# Mutations in a nanobody against a bacterial Tail Collar domain protein

The target is a Tail Collar domain protein from Bacteria.

Target sequence: MDCPILGMIKLFPFSYIPYGWAACNGSIINIQSNAALYSLLGTQFGGNGSTTFGLPDLRGAELDSNTVYCIAIQGIYPQRQ

Starting nanobody, the binder, numbered sequentially along its chain: QVQLQESGGGLVQAGGSLRLSCAASGHTFSRLPMGWFRQAPGKEREFVGAISSIGGITSYADSVKDRFTISRDNAKNTVYLEMNNLKPEDTAVYYCAALRLFVEGPTPSKLVDYWGQGTQVTVSS

Computed backbone of the complex, before any changes:
């Protein structure tokens, strides 16, 4: 069982999104429960920057219609060099 | 704020090898995933491969898998594309790209933050 890097994006079958991942569907989510992810994304994908921020919306970018891009909402914080 | 300059392109015979370099200017290079895209005449720009900001995690298009290798040197602010066993269909302008997020899989171009100027690679038969 590998721990993903927080904020990385992967393609998954649309019927199987693993725990700790969310679909890249433009959802607006709470900063309070996702502070580490917010520190990586900011508001570049939406949200008010006070209580909410957005996930990327990558729907339609998939080469295979049976897949969905997902972002890791749990995982190892990427460290700077 | 990041500027990207590719080098190392040129003419090569089929089966040959080239190494592309992409020099980045900007203090945030080590925090950015980096990628390579290419555009053949009359075609859309397509994903070639990407490398994460940490851990050296790489992702490649199926058409180049096992022939191309991406690496990075954060001390030199440079990303590399080693191209082996080149084919005429690899002929294209190759673009370095700084990515907003690392994708394990084809990277949509909407996630590209900065594009390089491009370098021509021509593979003769």
């Amino acid at each position: 069982m590998d721990c993903p890097i927080l904020g990385m994006i992967k393609l998954f079958p649309f019927s199987y999104i693993p725990y700790g991942w969310a679909a890249c569907n433009g959802s607006i989510i709470n900063i309070q429960s996702n502070a580490a992810l917010y520190s990586l994304l900011g508001t570049q994908f939406g949200g008010n920057g006070s209580t909410t921020f957005g996930l990327p919306d990558l729907r339609g970018a998939e080469l295979d219609s049976n897949t969905v891009y997902c972002i890791a909402i749990q995982g190892i914080y990427p460290q700077r060099q | 704020q990041v500027q990207l300059q590719e080098s190392g392109g040129g003419l090569v015979q089929a089966g040959g090898s080239l190494r592309l370099s992409c020099a980045a200017s900007g203090h945030t290079f080590s925090r950015l995933p980096m990628g390579w895209f290419r555009q053949a005449p009359g075609k859309e720009r397509e994903f070639v491969g990407a490398i994460s900001s940490i851990g050296g995690i790489t992702s490649y298009a199926d058409s180049v898998k096992d022939r191309f290798t991406i690496s990075r040197d954060n001390a030199k602010n440079t990303v590399y594309l080693e191209m082996n066993n080149l084919k005429p269909e690899d002929t294209a302008v190759y673009y370095c790209a700084a990515l907003r997020l690392f994708v394990e899989g084809p990277t949509p171009s909407k996630l590209v933050d900065y594009w390089g100027q491009g370098t021509q690679v021509t593979v003769s038969s």

All structures and binding effects described here are computed predictions; none has been measured in an experiment.

1. What happens if the binder's Glu104, in CDR3, becomes tyrosine (E104Y), with the starting nanobody as the reference? The mutant is predicted to bind more weakly, so the reference stays as it is. In the reference, Glu104 lies against the target's Met8 and Lys10, and its backbone hydrogen-bonds with the backbone of the target's Ile9. The model gives no reliable placement for the mutant, so the fate of these contacts is unknown. Tyrosine is larger and uncharged, and losing a negative charge beside the positive Lys10 may be part of the cost.

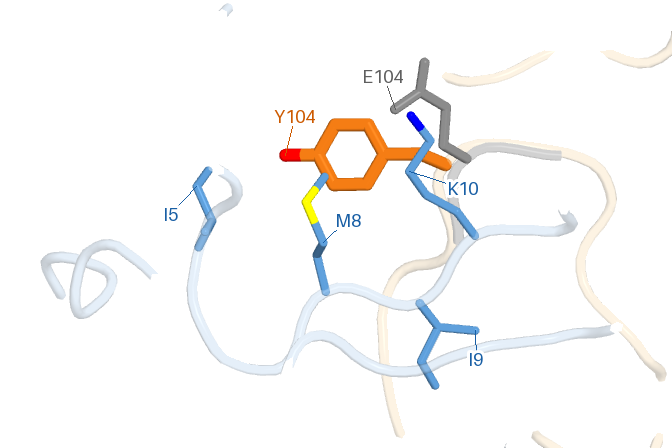
Close-up of E104Y, with the old side chain gray, the new one orange and the target's Ile5, Met8, Ile9 and Lys10 blue. Only one of the repeated predictions is pictured each time, with dashes for its possible hydrogen bonds; the text goes by what most predictions agree on, which may be fewer bonds.

2. Can the binder's Lys110, near the end of CDR3, be exchanged for arginine (K110R)? The calculation treats this mutation as neutral, and the reference is kept. Lys110 rests on the target's Leu58 and its side chain hydrogen-bonds to the backbone of the target's Asp57. Arg110 does both and adds a hydrogen bond to the backbone of the target's Arg59. Both side chains are long and positively charged, which probably explains why one can stand in for the other. The additional hydrogen bond brings no clear predicted gain.

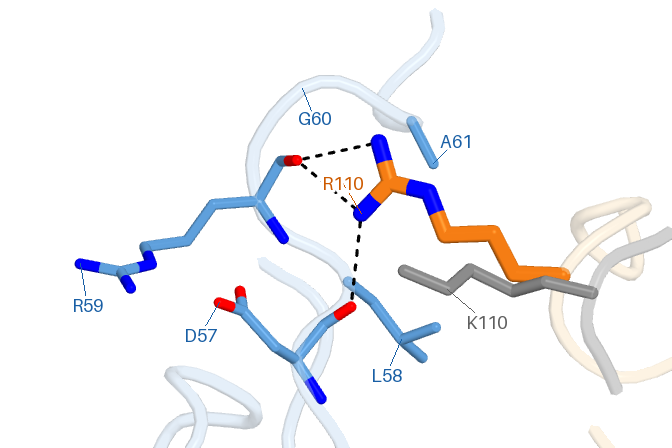
Close-up of K110R, with the target's Asp57, Leu58, Arg59, Gly60 and Ala61.

3. What is the effect of changing two neighbors in CDR1 and one residue in CDR3 together, as S30G, R31Q and L111Y? This triple mutant ranks far worse, and the reference is unchanged. Before the change, the binder's Ser30 has no steady contact with the target, Arg31 sits close to the target's Arg80, a pairing of like charges, and Leu111 packs against the target's Phe45 and Leu58. None of the three new residues can be placed with confidence. Tyrosine brings size and a polar hydroxyl to a spot where leucine is purely hydrophobic, which may hurt, but the three mutations came together and the loss cannot be assigned to any one of them.

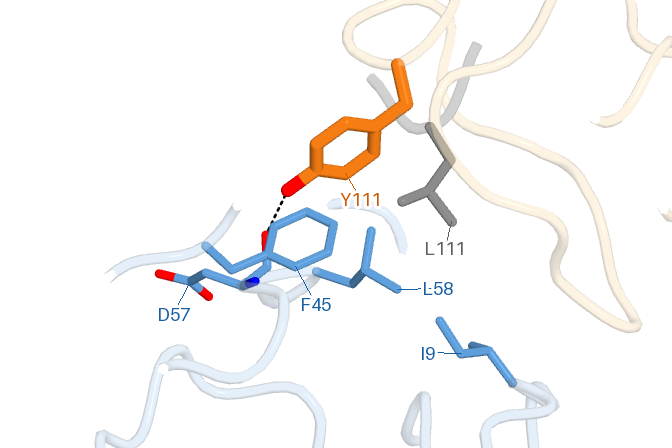
Close-up of L111Y, with the target's Ile9, Phe45, Asp57 and Leu58.

4. Does the binder's Phe102, in the middle of CDR3, tolerate leucine (F102L)? The mutation is predicted to impair binding, and the reference remains in place. Phe102 packs on the target's Met8, while its backbone pairs with that of the target's Ile9 through a hydrogen bond. Leucine is also hydrophobic, but smaller and without an aromatic ring. Since the mutant's pose is uncertain, the contacts do not show why it falls behind.

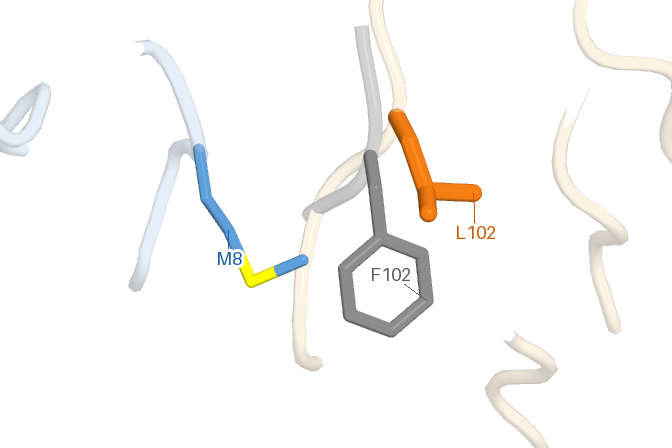
Close-up of F102L, with the target's Met8.

5. What if the binder's Pro108, in CDR3, is replaced by lysine (P108K)? The calculation strongly disfavors this mutant, so the reference carries on unchanged. Pro108 nestles against the target's Leu58, Ala61 and Tyr69. Lysine is longer, flexible and positively charged, and the model cannot settle where it goes. A likely reason for the large loss is that proline's compact, rigid ring is gone; the added charge beside nonpolar neighbors may make matters worse.

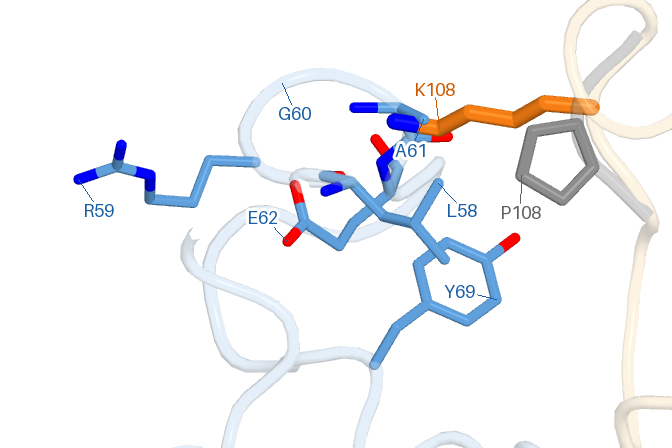
Close-up of P108K, the variant laid onto the earlier design's pose, with the target's Leu58, Arg59, Gly60, Ala61, Glu62 and Tyr69.

6. How does CDR3 respond to three mutations at once, L101F, E104D and P106F? Binding is predicted to be much weaker, and the reference is not replaced. In the reference, the binder's Leu101 fits against the target's Ile9 and Phe45. Glu104 touches the target's Met8 and Lys10 and shares a backbone hydrogen bond with Ile9. Pro106 rests on the target's Leu63, and its backbone hydrogen-bonds to Tyr69. All three new side chains lack a dependable position. The two phenylalanines are bulkier than what they replace, which may cause crowding, but the trial cannot separate their effects from that of the shorter acid at 104.

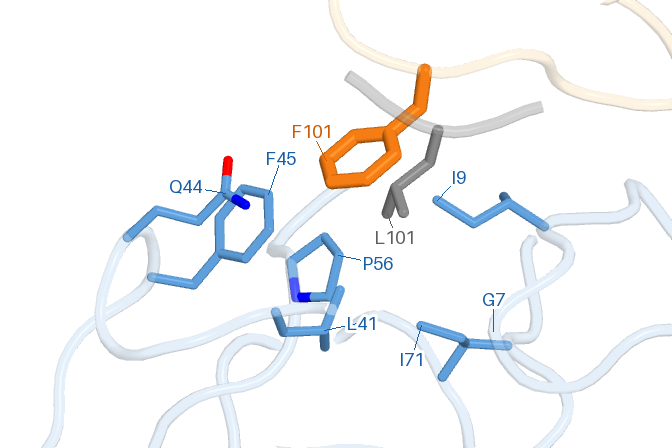
Close-up of L101F, with the target's Gly7, Ile9, Leu41, Gln44, Phe45, Pro56 and Ile71.

7. Is there room for phenylalanine in place of the binder's Val103, in CDR3 (V103F)? The mutant ranks far worse than the reference, which therefore stands. Val103 is a small hydrophobic residue packed on the target's Ile9 and Tyr69. Phenylalanine keeps the hydrophobic character but is considerably larger, and no trustworthy pose emerges for it. As the polarity hardly changes, excess size is the likeliest explanation.

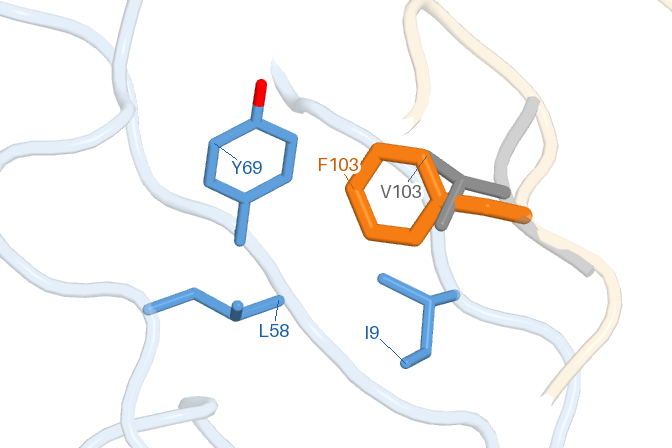
Close-up of V103F, with the target's Ile9, Leu58 and Tyr69.

8. What do S52F in CDR2 and the CDR3 mutations E104Y and K110R do when combined? The triple mutant is predicted to bind more tightly, and it becomes the new reference. The binder's Ser52 had no steady contact with the target, whereas Phe52 packs on the target's Met8 and Pro78. Tyr104 keeps the contacts of Glu104 with Met8 and Lys10, along with the backbone hydrogen bond to Ile9. Arg110 still lies on Leu58 and hydrogen-bonds to the backbones of Asp57 and Arg59. The new hydrophobic contact of Phe52 is a plausible source of the gain, especially as E104Y alone ranked worse and K110R alone was neutral, but S52F has not been tested by itself.

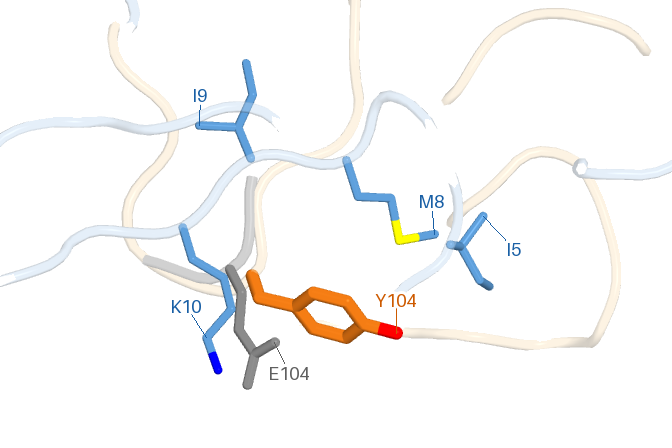
Close-up of E104Y, with the target's Ile5, Met8, Ile9 and Lys10.

9. With Phe52, Tyr104 and Arg110 now in the reference, can the binder's Leu101 be enlarged to tryptophan (L101W)? This mutation is predicted to be strongly deleterious, and the reference is retained. Leu101 packs on the target's Ile9 and Phe45 from its place in CDR3. Tryptophan is much bigger, and the model finds no convincing arrangement for it. The simplest inference is that the space filled by leucine does not readily accept so large a ring system.

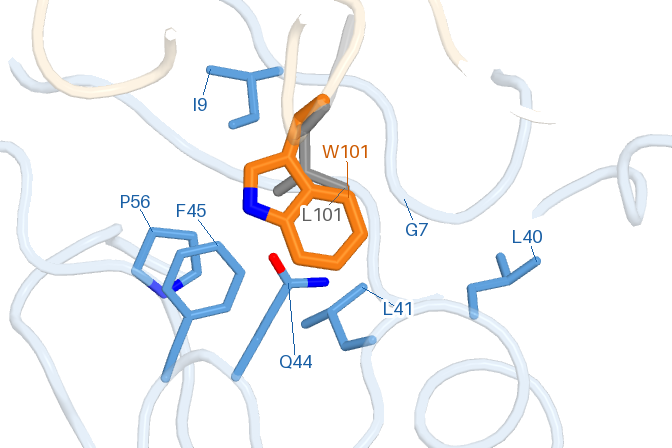
Close-up of L101W, the variant laid onto the earlier design's pose, with the target's Gly7, Ile9, Leu40, Leu41, Gln44, Phe45 and Pro56.

10. Would an uncharged, hydrophobic residue serve at position 108 of the binder, as in P108V? The calculation again disfavors the change by a wide margin, leaving the reference untouched. Pro108 contacts the target's Leu58, Ala61 and Tyr69, and the pose of Val108 is unresolved. Valine is nonpolar and modest in size, so charge cannot be the cause here. Together with the result for P108K, this suggests that proline's own rigid shape matters.

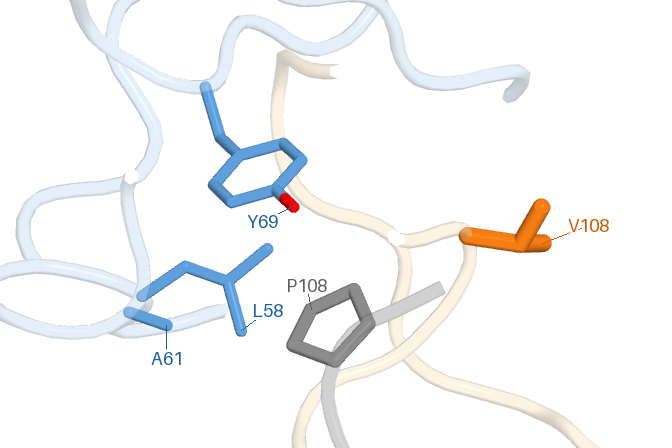
Close-up of P108V, the variant laid onto the earlier design's pose, with the target's Leu58, Ala61 and Tyr69.

11. Does the binder's Arg100, early in CDR3, need its length and charge, or will asparagine do (R100N)? The two rank about the same, so the mutation is predicted to be neutral and is not carried forward. In the current reference Arg100 packs on the target's Phe45, without the hydrogen bond to Gln44 seen in the starting design. Asn100 is shorter and uncharged, yet still touches Phe45. That shared contact may be why so little changes.

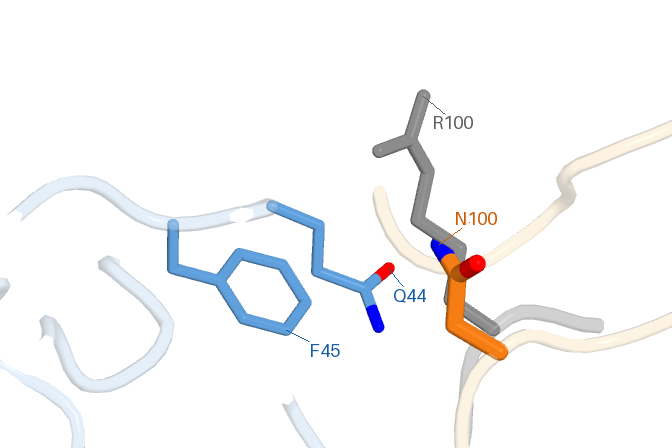
Close-up of R100N, with the target's Gln44 and Phe45.

12. What does a negative charge do at position 108 of the binder (P108D)? It is predicted to impair binding severely, and the reference holds. The proline it replaces sits on Leu58, Ala61 and Tyr69 of the target; the placement of Asp108 is not reliable. Aspartate gives up proline's ring and puts a charge among largely nonpolar contacts. Since the uncharged P108V also ranked far worse, the loss of proline is probably the common thread.

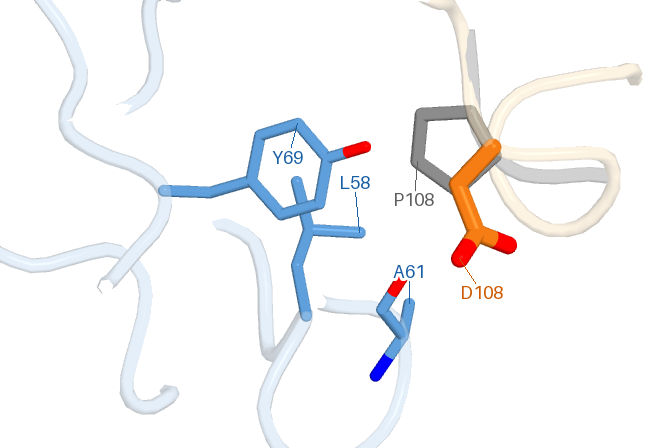
Close-up of P108D, the variant laid onto the earlier design's pose, with the target's Leu58, Ala61 and Tyr69.

13. Does F102L in the binder's CDR3 fare differently now that three other residues have changed? The mutant ranks far worse than the present reference, a larger deficit than it showed against the starting nanobody, and it is set aside. Phe102 still packs on the target's Met8 and keeps its backbone hydrogen bond with Ile9. Leu102 once more has no well-defined pose. Leucine is the smaller residue and not aromatic, but the contacts do not reveal which difference, if either, is responsible.

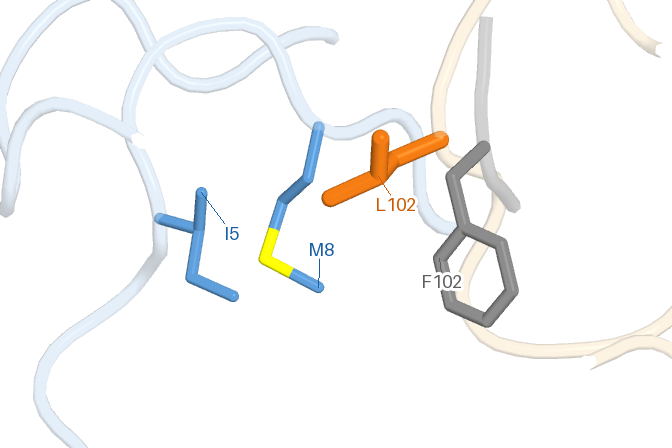
Close-up of F102L, with the target's Ile5 and Met8.

14. What if the binder's Arg100 is replaced by lysine, keeping the positive charge (R100K)? The mutant ranks better and becomes the reference. Lys100 packs on the target's Phe45, just as Arg100 did, so its own contacts do not account for the improvement. Elsewhere, the binder's Arg31, in CDR1, now lies against the target's Arg80. These two carry like charges, so this is not an obvious source of tighter predicted binding, and the reason remains open.

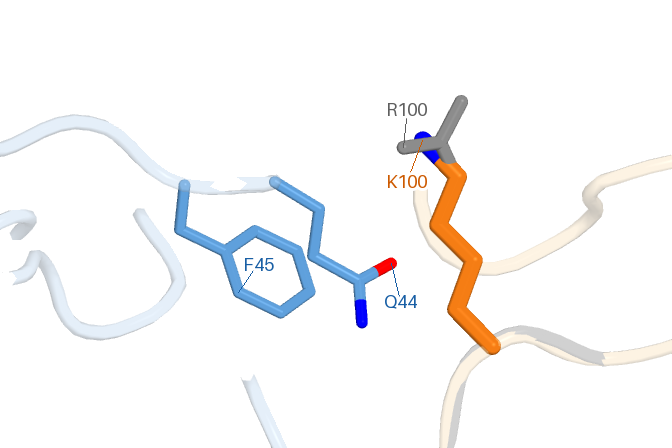
Close-up of R100K, with the target's Gln44 and Phe45.

15. Can a large aromatic residue take over from the binder's Arg110, in CDR3 (R110W)? Binding is predicted to be far weaker, and the reference with Lys100 is kept. Arg110 rests on the target's Leu58, and its side chain hydrogen-bonds to the backbones of Asp57 and Arg59. Trp110 cannot be positioned confidently. Tryptophan could offer hydrophobic surface to Leu58, but it lacks the long, positively charged chain common to lysine and arginine, both of which served at this position. That loss is the likely reason.

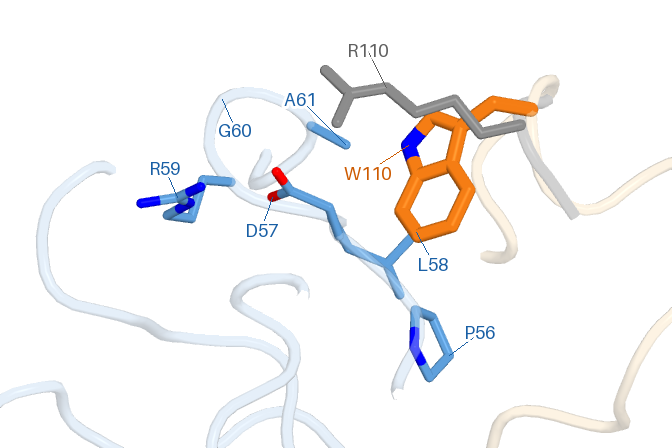
Close-up of R110W, the variant laid onto the earlier design's pose, with the target's Pro56, Asp57, Leu58, Arg59, Gly60 and Ala61.

16. What follows from restoring two of the starting residues, through F52S and K100R, while also introducing L101F? The triple mutant is strongly disfavored by the calculation and does not displace the reference. Phe52 of the binder had been packing on the target's Met8 and Pro78, Lys100 on Phe45, and Leu101 on Ile9 and Phe45. No dependable pose is available for any of the replacements. Serine is too small and polar to replace the hydrophobic surface of phenylalanine, which may contribute, but the separate shares of the three mutations cannot be told apart.

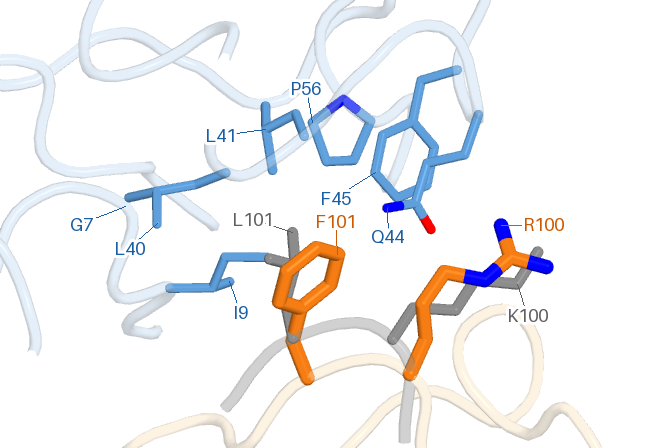
Close-up of L101F and K100R, with the target's Gly7, Ile9, Leu40, Leu41, Gln44, Phe45 and Pro56.

17. How does the binder fare with F102Y, Y104N and P108E, all in CDR3? It ranks far worse, and the reference is unaltered. Phe102 packs on the target's Met8, and Tyr104 on Met8 and Lys10; each also has a backbone hydrogen bond with Ile9. Pro108 covers Leu58, Ala61 and Tyr69. The new side chains are all without a settled position. P108E again removes the proline, as other unfavorable mutants did, so it may well contribute, though this combination cannot prove it.

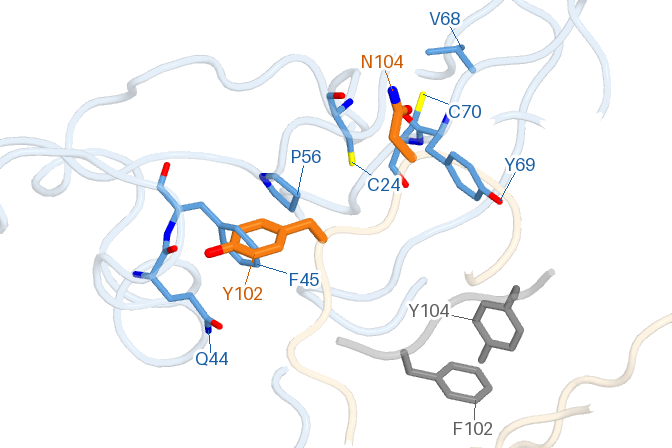
Close-up of Y104N and F102Y, the variant laid onto the earlier design's pose, with the target's Cys24, Gln44, Phe45, Pro56, Val68, Tyr69 and Cys70.

18. Is a smaller hydrophobic residue enough at position 52 of the binder, in CDR2 (F52V)? The mutant is predicted to bind much more weakly, so Phe52 stays in the reference. Phe52 packs on the target's Met8 and Pro78, while Val52 makes no steady contact with the target. Valine is hydrophobic too, but it is smaller and has no ring. The likely lesson is that reach and bulk matter here, not merely a greasy character.

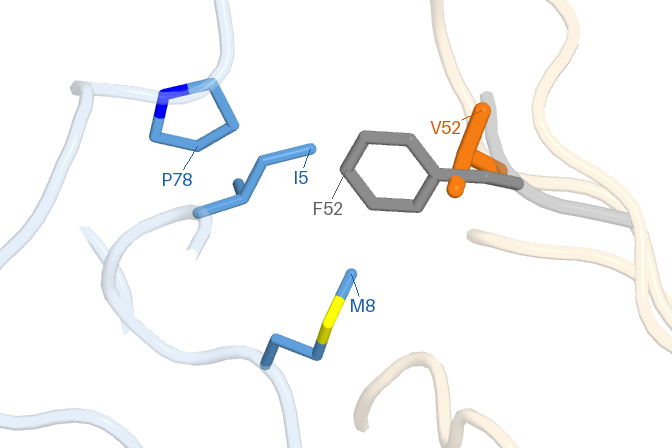
Close-up of F52V, with the target's Ile5, Met8 and Pro78.

19. What happens when the binder's Phe102 becomes aspartate, a small, negatively charged residue (F102D)? The mutation is predicted to improve binding, and the mutant becomes the reference. Asp102 still touches the target's Met8 and retains the backbone hydrogen bond with Ile9, so the direct contacts do not explain the gain. Around it, the binder's Ile54 now packs on the target's Pro78 and Leu111 on Ile9. Phe52 lets go of Pro78, Val103 of Tyr69, and Arg31 is no longer close to the like-charged Arg80. Easing that repulsion could help, but the mixture of gains and losses leaves the cause uncertain.

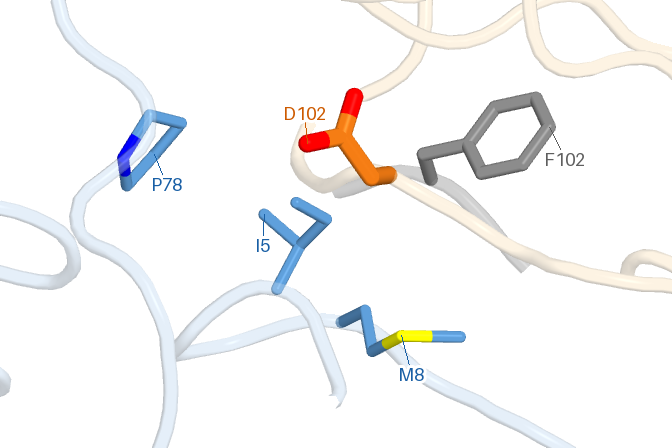
Close-up of F102D, with the target's Ile5, Met8 and Pro78.

Which design is the overall best? It is this last mutant, which carries S52F, R100K, F102D, E104Y and K110R and is predicted to bind far more tightly than the starting nanobody, with a confidently modelled interface.

Final nanobody: QVQLQESGGGLVQAGGSLRLSCAASGHTFSRLPMGWFRQAPGKEREFVGAIFSIGGITSYADSVKDRFTISRDNAKNTVYLEMNNLKPEDTAVYYCAALKLDVYGPTPSRLVDYWGQGTQVTVSS

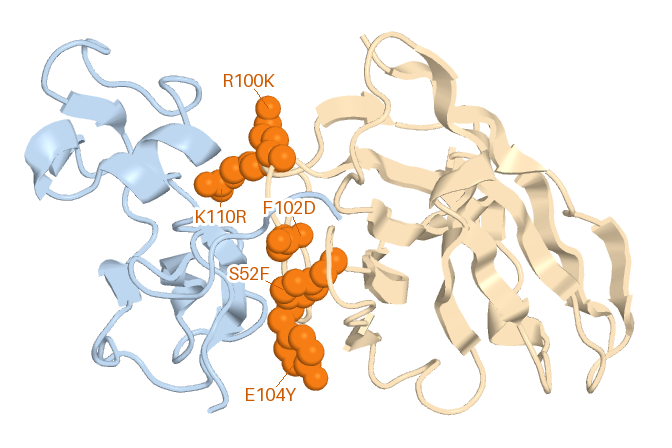
The whole final complex, with the target pale blue, the binder pale orange and the side chains that differ from the start shown as orange spheres.

What, then, does this target want from a binder? The predictions favor a CDR3 that carries most of the interface, supported by hydrophobic residues in CDR2. At position 101, leucine suits the pocket-like contacts with the target's Ile9, Leu41 and Phe45; tryptophan is strongly disfavored, and phenylalanine appeared only in combinations that failed to improve. At 103, valine is preferred to the bulkier phenylalanine. Position 108 calls for proline against Leu58 and Tyr69: lysine, valine and aspartate each ranked far worse alone. Position 110 favors a long, positively charged side chain that can hydrogen-bond to the backbone of Asp57, and tryptophan is best avoided.

In CDR2, phenylalanine at 52 reaches the target's Ile5 and Met8, and valine is a poor substitute; Ile54 adds contacts with Ile5 and Pro78. Position 100 is more forgiving, with lysine preferred for reasons the contacts do not show. At 102, aspartate is favored over phenylalanine and leucine is disfavored, again without a clear cause. Tyrosine at 104 is acceptable in the final setting, though it ranked worse alone in the starting one. Pro106, on Leu11 and Leu63, and Leu111, on Ile9, Phe45 and Leu58, look worth keeping, but they were changed only alongside other residues, so that advice is tentative.